The target is an ASCH domain-containing protein from Lachnospiraceae.

Target sequence: MILDCLIVKEKWLSMILDGYKSLEIRGCRTHKRGLIGLIQSGTGEVKGIASLTDCRKLDKKDFVRLQGFHQIKDKEWEELPYKNVYGWKMENRRRLRKPVKYNHPRGAVIWVKVDIPEEVLYGKEKCDK

Starting antibody Fv, with heavy (HC) and light (LC) chains each numbered sequentially: VH: EVQLVESGGGLVQPGGSLRLSCAASGFKVSSQSVHWVRQAPGKGLEWLGEIYKKVGLYDYADSVKGRFTISADTSKNTAYLQMNSLRAEDTAVYYCARIDSKLTPRQFAYWGQGTLVTVSS VL: DIQMTQSPSSLSASVGDRVTITCRASQDIFDGLAWYQQKPGKAPKLLIYSSSKLLSGVPSRFSGSGSGTDFTLTISSLQPEDFATYYCQQAWDYLLTFGQGTKVEIK

Computed backbone of the complex, before any changes:
């Protein structure tokens, strides 16, 4: 199955897959929804999957009030490197038992399309434990 | 199965120090967070803090910040609560707790049995 | 930090009664709320996560509702094993806080 896979730095990806972070902060809007893959930046591997359920433009009040979901504690609103700030909401996050390798397209920085075997997506694989 | 076992509670004088242990099995403290929660006799639950060593995250409740330190020894698969400058109001049962990785946000599916700390002269 | 206020502090009820406990947050926590049951001498037990989602193995007579600042735990038909103290907990902020508890006693 071909999935859109989001590239995420290791720290934030670990937090997403371990249940700490459900809101990804980005500088752009997305219209993608439903099942996505999660790539650990720099590895050439899809490490997990999630359901992308919402994308909202945030103001400073939202960013402060949503800290429990985005887990950004080391930057104030004014320090964010974005002209516009968007929260991408993820649910049903699952670590893949076996990471899926892919060939990283030159220049891809946000999204990569990856063919993921359906037995990996729909099997009885569990992350955690 | 996931298990958490607290130990190290006891009687201590005000101003004293005590270190509690949270022995983990069924998961690695190097890859999952451990939280501390206390309950004074006849009172409600109070979250004290967390360690998530994998990402270098340490958080403390304001009530204990500066007096309590949370740490972990990955070779022993054990988290610790170091309590300094103890006061009578620190008398409580101390629990360690862990989230389920499928639960979000942080909600505690696994708890230890608790260990009693009594601060009295 | 986010203050969590439960109501009532205690209540008396009979087996078979419908019991409703409320929890109010000092600010919007969206659906970041858990409910716990605690019996004397025991550790708390998670019942409800994400305000309304029932943990596996928890009887269906328990339900949670609400979002934002106002949340409700309902026990549709109280059973003898349900006499306990119940706590809400916000999990929105990185500094986690509990409500003060609601003791459910036999009438």

All structures and effects on binding described here are a prediction model's plausible guesses, and none has been measured.

Round 1 makes LC Trp92Met + LC Tyr94Leu in CDR-L3. The starting design has no reliable placement on the target, so neither aromatic residue has contacts to report. Set against that design, the variant is predicted to be a stronger binder, and it becomes the parent sequence. LC Met92 rests against target Arg65, Leu66 and Phe69 and shares a backbone hydrogen bond with Gly68, while LC Leu94 meets target Lys73. Smaller side chains may let the loop settle closer, though either substitution could be responsible.

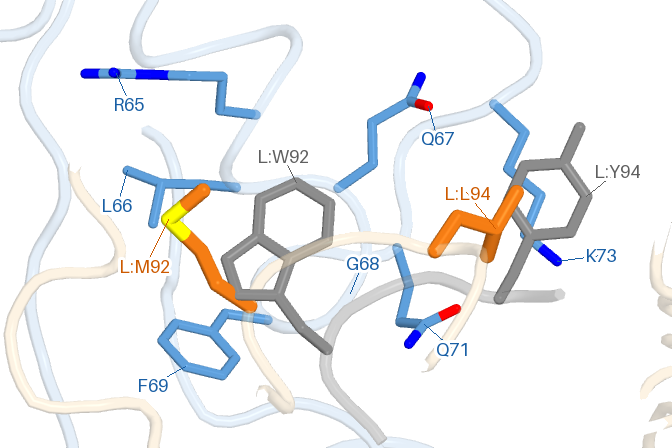
LC Trp92Met + LC Tyr94Leu near target Arg65, Leu66, Phe69 and Lys73, with old side chains gray, new ones orange and target residues blue. Dashes in these pictures mark polar contacts in a single prediction; the discussion ignores those that don't recur across predictions.

Round 2 tries HC Lys28Arg in CDR-H1, where the lysine makes no lasting contact with the target. In silico, the variant's affinity is on par with that of the parent sequence, which is retained. The arginine finds no steady partner either, as might be expected of a swap that preserves charge outside the main contact area.

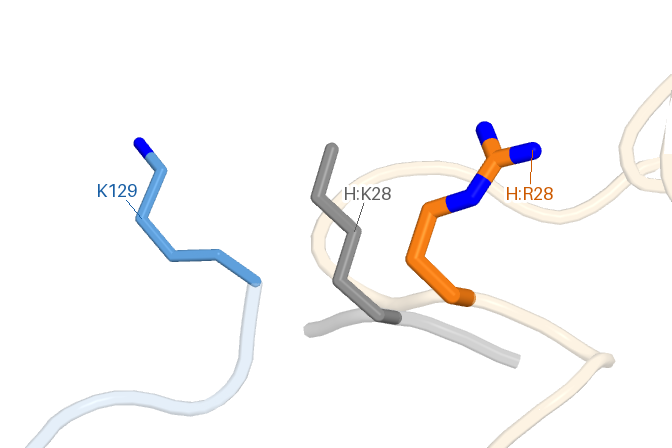
HC Lys28Arg, shown with target Lys129.

Round 3 combines HC Gln32Lys + HC Tyr52Asn. The CDR-H1 glutamine only grazes target Asp18, whereas the CDR-H2 tyrosine lies against target Met15, Asp18 and Tyr20 and hydrogen-bonds to Asp18. The predicted effect is strongly unfavorable for binding, and the pair is dropped. The variant cannot be placed with confidence. Asparagine is too small to cover the surface the ring covered, which is a plausible cause, although this round cannot separate the two substitutions.

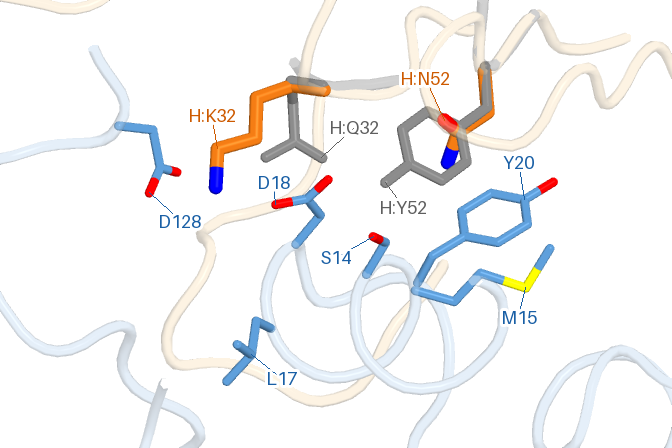
HC Gln32Lys + HC Tyr52Asn, overlaid on the parent's pose, with target Met15, Asp18, Tyr20 and Asp128.

Round 4 tests HC Arg106Tyr + LC Phe30Arg. The CDR-H3 arginine touches target Gly68, and the CDR-L1 phenylalanine leans on target Arg56 and Leu66. According to the prediction, the pair makes the binder much worse at holding the target, so the parent sequence stays. No dependable binding geometry emerges. An arginine at LC 30 would trade nonpolar contact for a positive charge near target Arg56, but the HC substitution may also contribute.

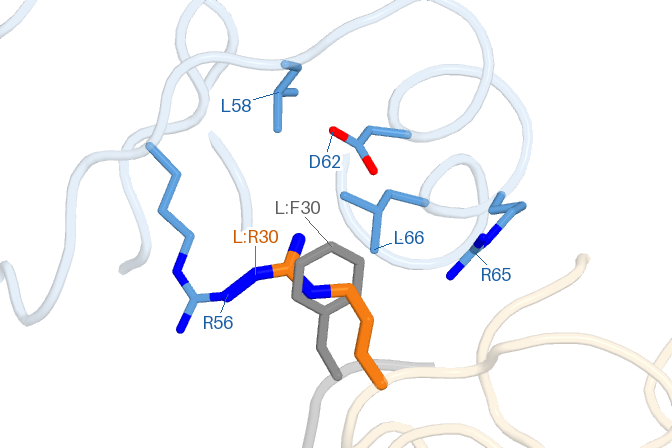
LC Phe30Arg among target Arg56, Leu58, Asp62, Arg65 and Leu66.

Round 5 introduces HC Tyr52Glu + LC Met92Tyr. The tyrosine being replaced covers target Met15, Asp18 and Tyr20, and the methionine covers target Arg65, Leu66 and Phe69. With this pair, the binder's modelled hold loosens sharply, and neither substitution is kept. The model no longer settles on a pose. Glutamate could be repelled by target Asp18, and a ring at LC 92 restores some of the bulk removed in round 1.

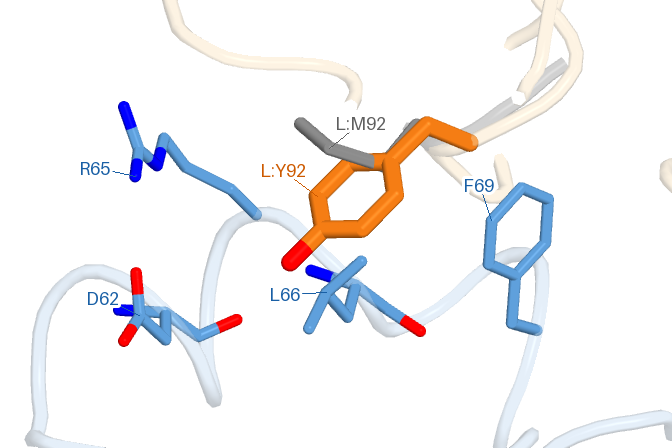
LC Met92Tyr, overlaid on the parent's pose, with target Asp62, Arg65, Leu66 and Phe69.

Round 6 pairs HC Gln32Lys + LC Met92Asn, replacing the glutamine that skims target Asp18 and the methionine beside target Arg65, Leu66 and Phe69. With these engineered in, the target is expected to find the binder a tighter partner, and the variant becomes the parent sequence.

HC Lys32 forms a salt bridge with target Asp18 and a hydrogen bond to the Lys129 backbone, despite the nearby positive charge of Arg95. LC Asn92 keeps the contacts with target Gly68 and Phe69 and adds a hydrogen bond to the Arg65 backbone. Elsewhere, HC Ser33 and HC His35 gain hydrogen bonds to target Tyr20, while HC Leu57 loses touch with target Tyr20 and Lys73. Both new residues find polar partners, so either may account for the gain. That the lysine is tolerated here also points to HC Tyr52Asn as the likelier problem in round 3.

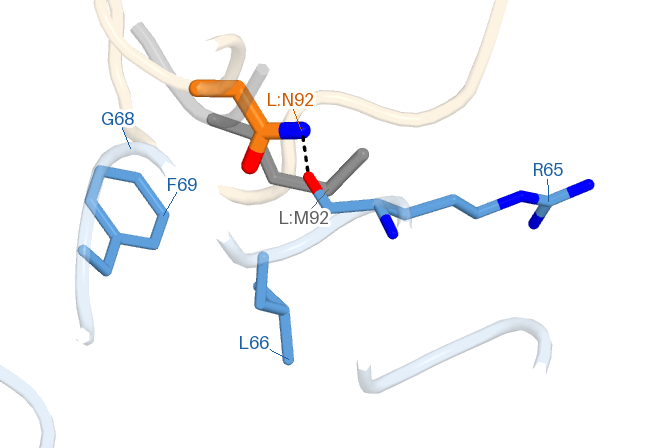
LC Met92Asn with target Arg65, Leu66, Gly68 and Phe69.

Round 7 makes the single substitution LC Phe30Tyr, at a ring that now rests on target Leu66. Set against the parent sequence, the variant is a stronger binder in the model and takes its place. The tyrosine lies along target Arg65 and Leu66 and hydrogen-bonds to Asp62. Its hydroxyl probably helps by adding a polar contact without giving up the ring's packing. Farther away, HC Lys32 gains a salt bridge to target Asp128, HC Leu57 returns to target Tyr20, and HC Ser101 makes a backbone hydrogen bond to target Arg93.

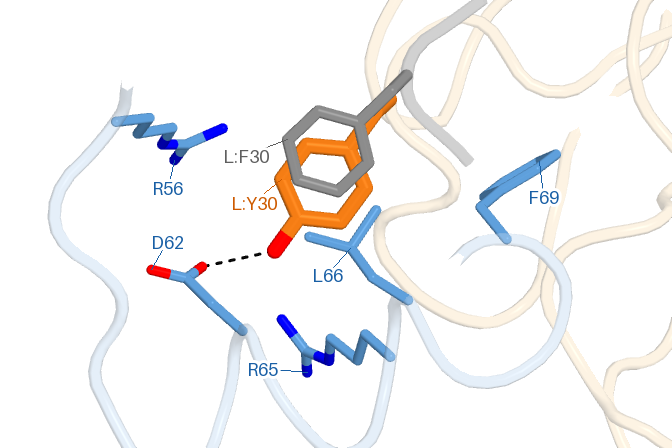
LC Phe30Tyr with target Asp62, Arg65 and Leu66.

Round 8 tries HC Tyr52Trp + HC Leu103Tyr. Besides its ring contacts, HC Tyr52 now hydrogen-bonds to both target Asp18 and the Ser14 backbone. HC Leu103, in CDR-H3, bonds through its backbone to target Arg93. Computed affinity declines steeply relative to the parent sequence, which is kept. With no trustworthy pose, the cause is uncertain, though either larger side chain could crowd the interface.

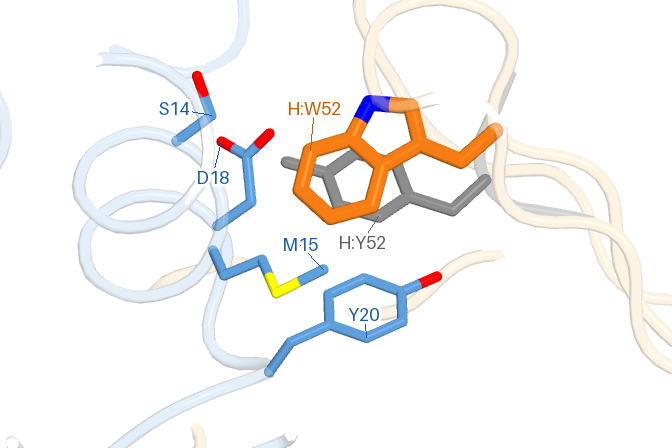
HC Tyr52Trp with target Ser14, Met15, Asp18 and Tyr20.

Round 9 tests HC Lys102Gln + LC Asn92Met. The CDR-H3 lysine brushes target Asn92, Arg93 and Glu125, while the LC asparagine bonds to the backbone of target Arg65 and Gly68. The modelled effect on binding is strongly unfavorable, and the pair is set aside. HC Gln102 hydrogen-bonds to target Glu125, and LC Met92 resumes its earlier packing without the bond to target Arg65. The bonds from LC Tyr30 to target Asp62 and from HC Ser101 to target Arg93 also vanish. These polar losses may explain the drop, but cannot be assigned to one substitution.

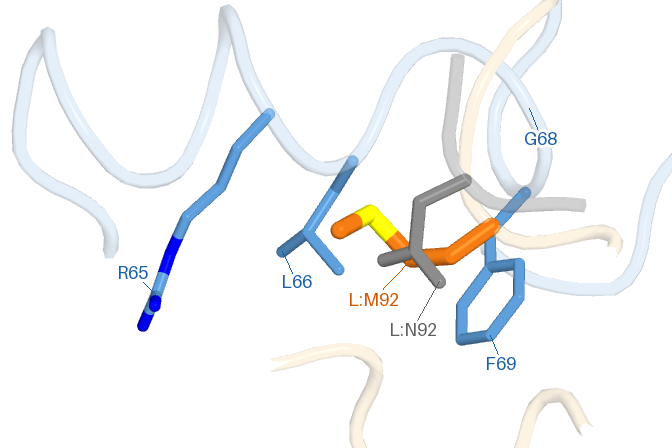
LC Asn92Met with target Arg65, Leu66, Gly68 and Phe69.

Round 10 combines HC Tyr52Trp + LC Asp93Ser. The tyrosine bonds to target Ser14 and Asp18, and the CDR-L3 aspartate only just reaches target Gly68. According to the prediction, the binder becomes far worse at holding the target, and the parent sequence stands. LC Ser93 is as marginal a contact as the aspartate was. HC Trp52 covers the same patch as tyrosine but lacks its hydrogen bonds, and salt bridges are lost from HC Lys54 to target Asp18 and from HC Lys32 to target Asp128. Aromatic packing alone seems insufficient here.

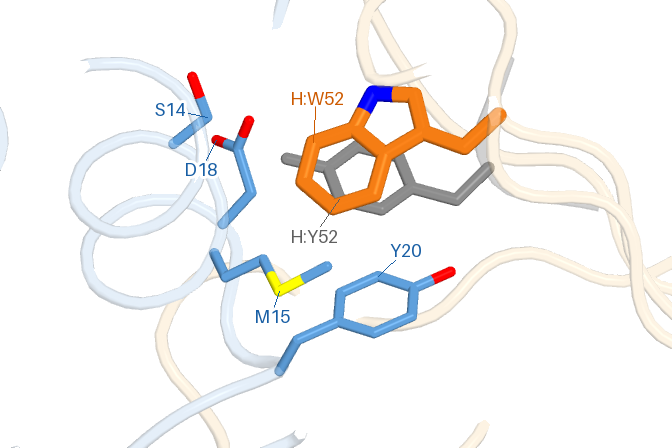
HC Tyr52Trp beside target Ser14, Met15, Asp18 and Tyr20.

Round 11 introduces HC Lys32Trp + HC Leu57Asp. The lysine pairs with target Asp18 and Asp128, and the CDR-H2 leucine sits against target Tyr20. With these substitutions, the predicted hold loosens, so they are not carried forward. HC Trp32 makes only glancing contact with the two aspartates. HC Asp57 gains a hydrogen bond to target Tyr20 and a salt bridge to Lys73, but Tyr20 loses its links to HC Ser33, HC His35 and HC Ile99. The new contacts apparently do not make up for those lost.

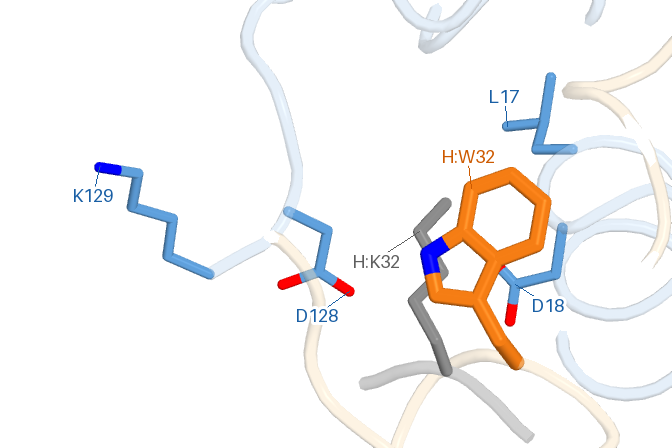
HC Lys32Trp with target Leu17, Asp18, Asp128 and Lys129.

Round 12 pairs HC Tyr52Trp + HC Lys102Gln, replacing the tyrosine bonded to target Ser14 and Asp18 and the lysine at the fringe of target Asn92, Arg93 and Glu125. The target is predicted to find this variant a much looser partner, and the parent sequence remains. HC Gln102 now touches target Arg94, and the tryptophan again packs without hydrogen bonds. HC Lys54 loses its salt bridge to target Asp18, and CDR-H3 loses its backbone bonds to target Arg93, suggesting that both loops are disturbed.

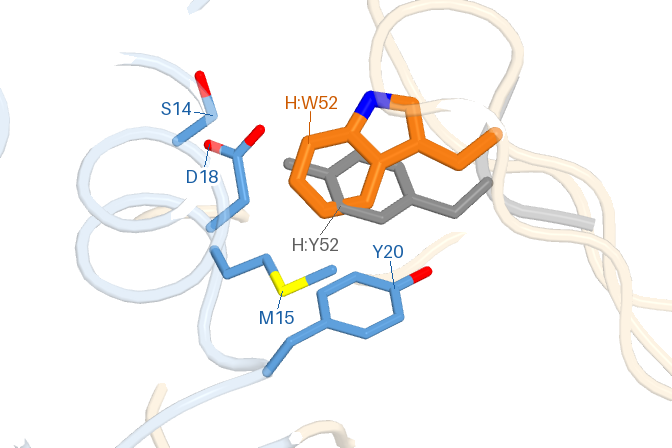
HC Tyr52Trp and the surrounding target Ser14, Met15, Asp18 and Tyr20.

Round 13 makes HC Tyr52Trp alone, at the ring that contacts target Ser14, Met15, Asp18 and Tyr20. Set against the parent sequence, the variant is computed to be a far weaker binder and is discarded. It has no well-defined pose. This substitution is therefore damaging enough by itself to account for rounds 8, 10 and 12, which say little about its companions. The site probably needs both the size and the hydroxyl of tyrosine.

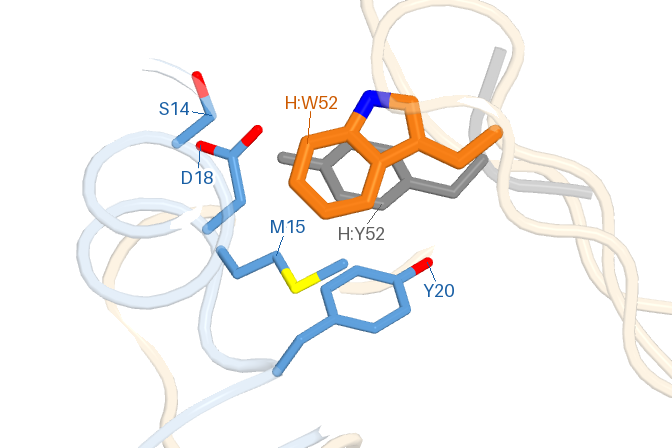
HC Tyr52Trp, shown with target Ser14, Met15, Asp18 and Tyr20.

Round 14 tries HC Thr104Pro + LC Asn92Met. Both original residues touch target Phe69, and the asparagine also bonds to the backbone of target Arg65 and Gly68. In silico, affinity falls far below that of the parent sequence, which is retained. The variant's position on the target is unresolved. A second proline beside HC Pro105 could distort CDR-H3, and LC Met92 would presumably give up the bond to target Arg65, as in round 9.

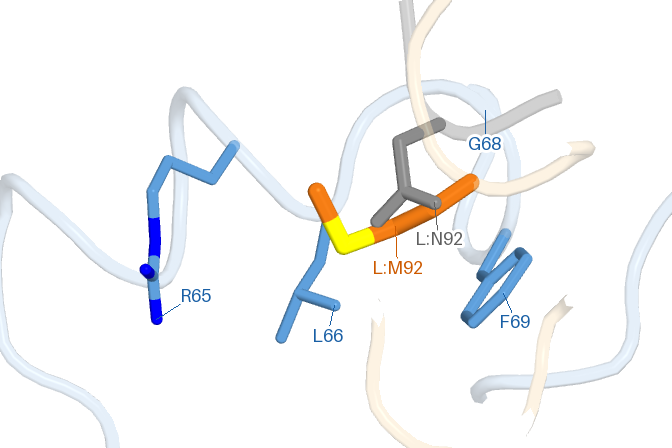
LC Asn92Met beside target Arg65, Leu66, Gly68 and Phe69.

Round 15 tests HC Leu57Lys + LC Lys53Asn. The leucine contacts target Tyr20, and the CDR-L2 lysine forms a salt bridge with target Glu91. The predicted effect is strongly unfavorable for binding, and neither is adopted. HC Lys57 still touches target Tyr20 and adds a hydrogen bond to Gln71, but LC Asn53 has no stable partner. The missing salt bridge is a plausible cause, although packing is also lost between HC Glu50 and target Tyr20, and between CDR-H3 and target Gly19 and Phe69.

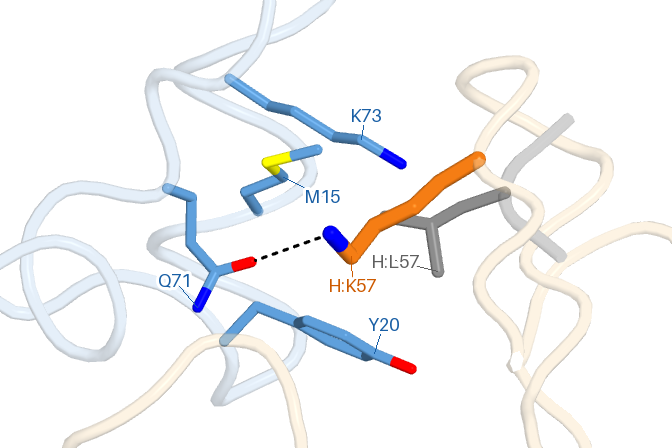
HC Leu57Lys with target Met15, Tyr20, Gln71 and Lys73.

Round 16 combines HC Arg98Tyr + HC Asp100Glu in CDR-H3. The arginine holds target Asp128 by a salt bridge and a hydrogen bond to its backbone, while the aspartate has no consistent target contact. According to the prediction, the pair leaves the binder much worse at holding the target, so the parent sequence stays. Neither new residue engages the target steadily, and HC Lys32 also lets go of target Asp128. Leaving that carboxylate without its positive partners is the likeliest cost.

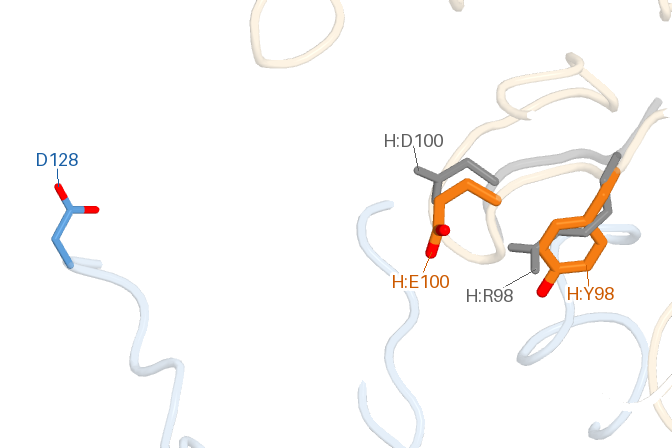
HC Arg98Tyr + HC Asp100Glu with target Asp128.

Round 17 introduces HC Asp100Leu + HC Tyr110Asp, at two CDR-H3 positions without lasting target contacts. With this pair, the modelled hold loosens greatly, and the variant is dropped. HC Leu100 merely grazes target Gly19, and HC Asp110 finds no steady partner, so their own contacts do not explain the result. They may affect loop shape, since HC Leu103 loses its bond to target Arg93 and HC Pro105 leaves target Gly19.

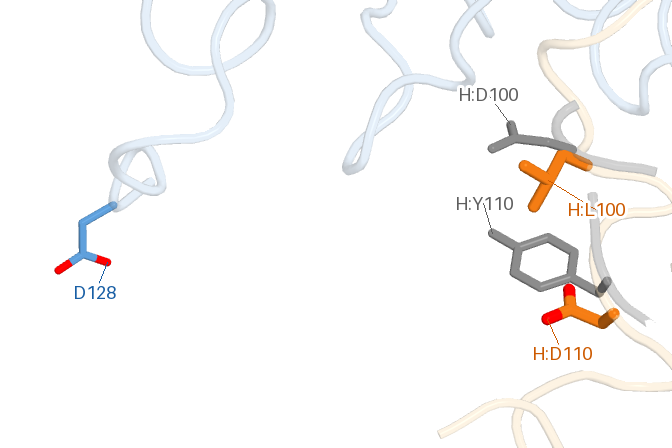
HC Asp100Leu + HC Tyr110Asp with target Asp128.

The best design overall comes from round 7 and is predicted to bind far better than the start, with moderate confidence in its interface. It carries HC Gln32Lys + LC Phe30Tyr + LC Trp92Asn + LC Tyr94Leu.

Final sequence: VH: EVQLVESGGGLVQPGGSLRLSCAASGFKVSSKSVHWVRQAPGKGLEWLGEIYKKVGLYDYADSVKGRFTISADTSKNTAYLQMNSLRAEDTAVYYCARIDSKLTPRQFAYWGQGTLVTVSS VL: DIQMTQSPSSLSASVGDRVTITCRASQDIYDGLAWYQQKPGKAPKLLIYSSSKLLSGVPSRFSGSGSGTDFTLTISSLQPEDFATYYCQQANDLLLTFGQGTKVEIK

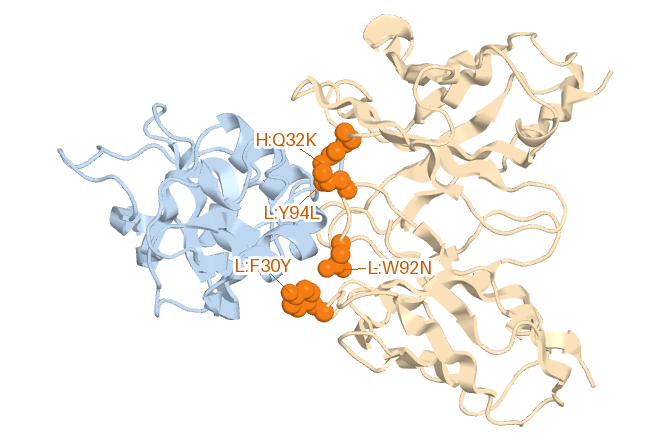
The final complex, with the target pale blue, the binder pale orange and side chains that differ from the start as orange spheres.

The predictions favor a binder that covers two target patches with closely fitted side chains able to hydrogen-bond. On the patch from target Ser14 to Tyr20, they favor tyrosine at HC 52 and lysines at HC 32 and HC 54 facing target Asp18. Target Tyr20 is enclosed by polar HC Ser33, HC His35 and HC Glu50, together with nonpolar HC Leu57, HC Ile99 and HC Pro105. On the helical patch from target Asp62 to Phe69, they favor tyrosine at LC 30, a compact amide at LC 92 and leucine at LC 94, though only the tyrosine's benefit is tested in isolation.

Around these patches, the favored design matches charges: HC Arg98 and HC Lys32 with target Asp128, LC Lys53 with target Glu91, HC Asp59 with target Lys73, and LC Asp31 with target Lys89. The clearest thing to avoid is replacing HC Tyr52, even with tryptophan. Paired substitutions argue more tentatively against breaking salt bridges, placing arginine at LC 30 or a bulky ring at LC 92, and altering CDR-H3, even where it hardly meets the target.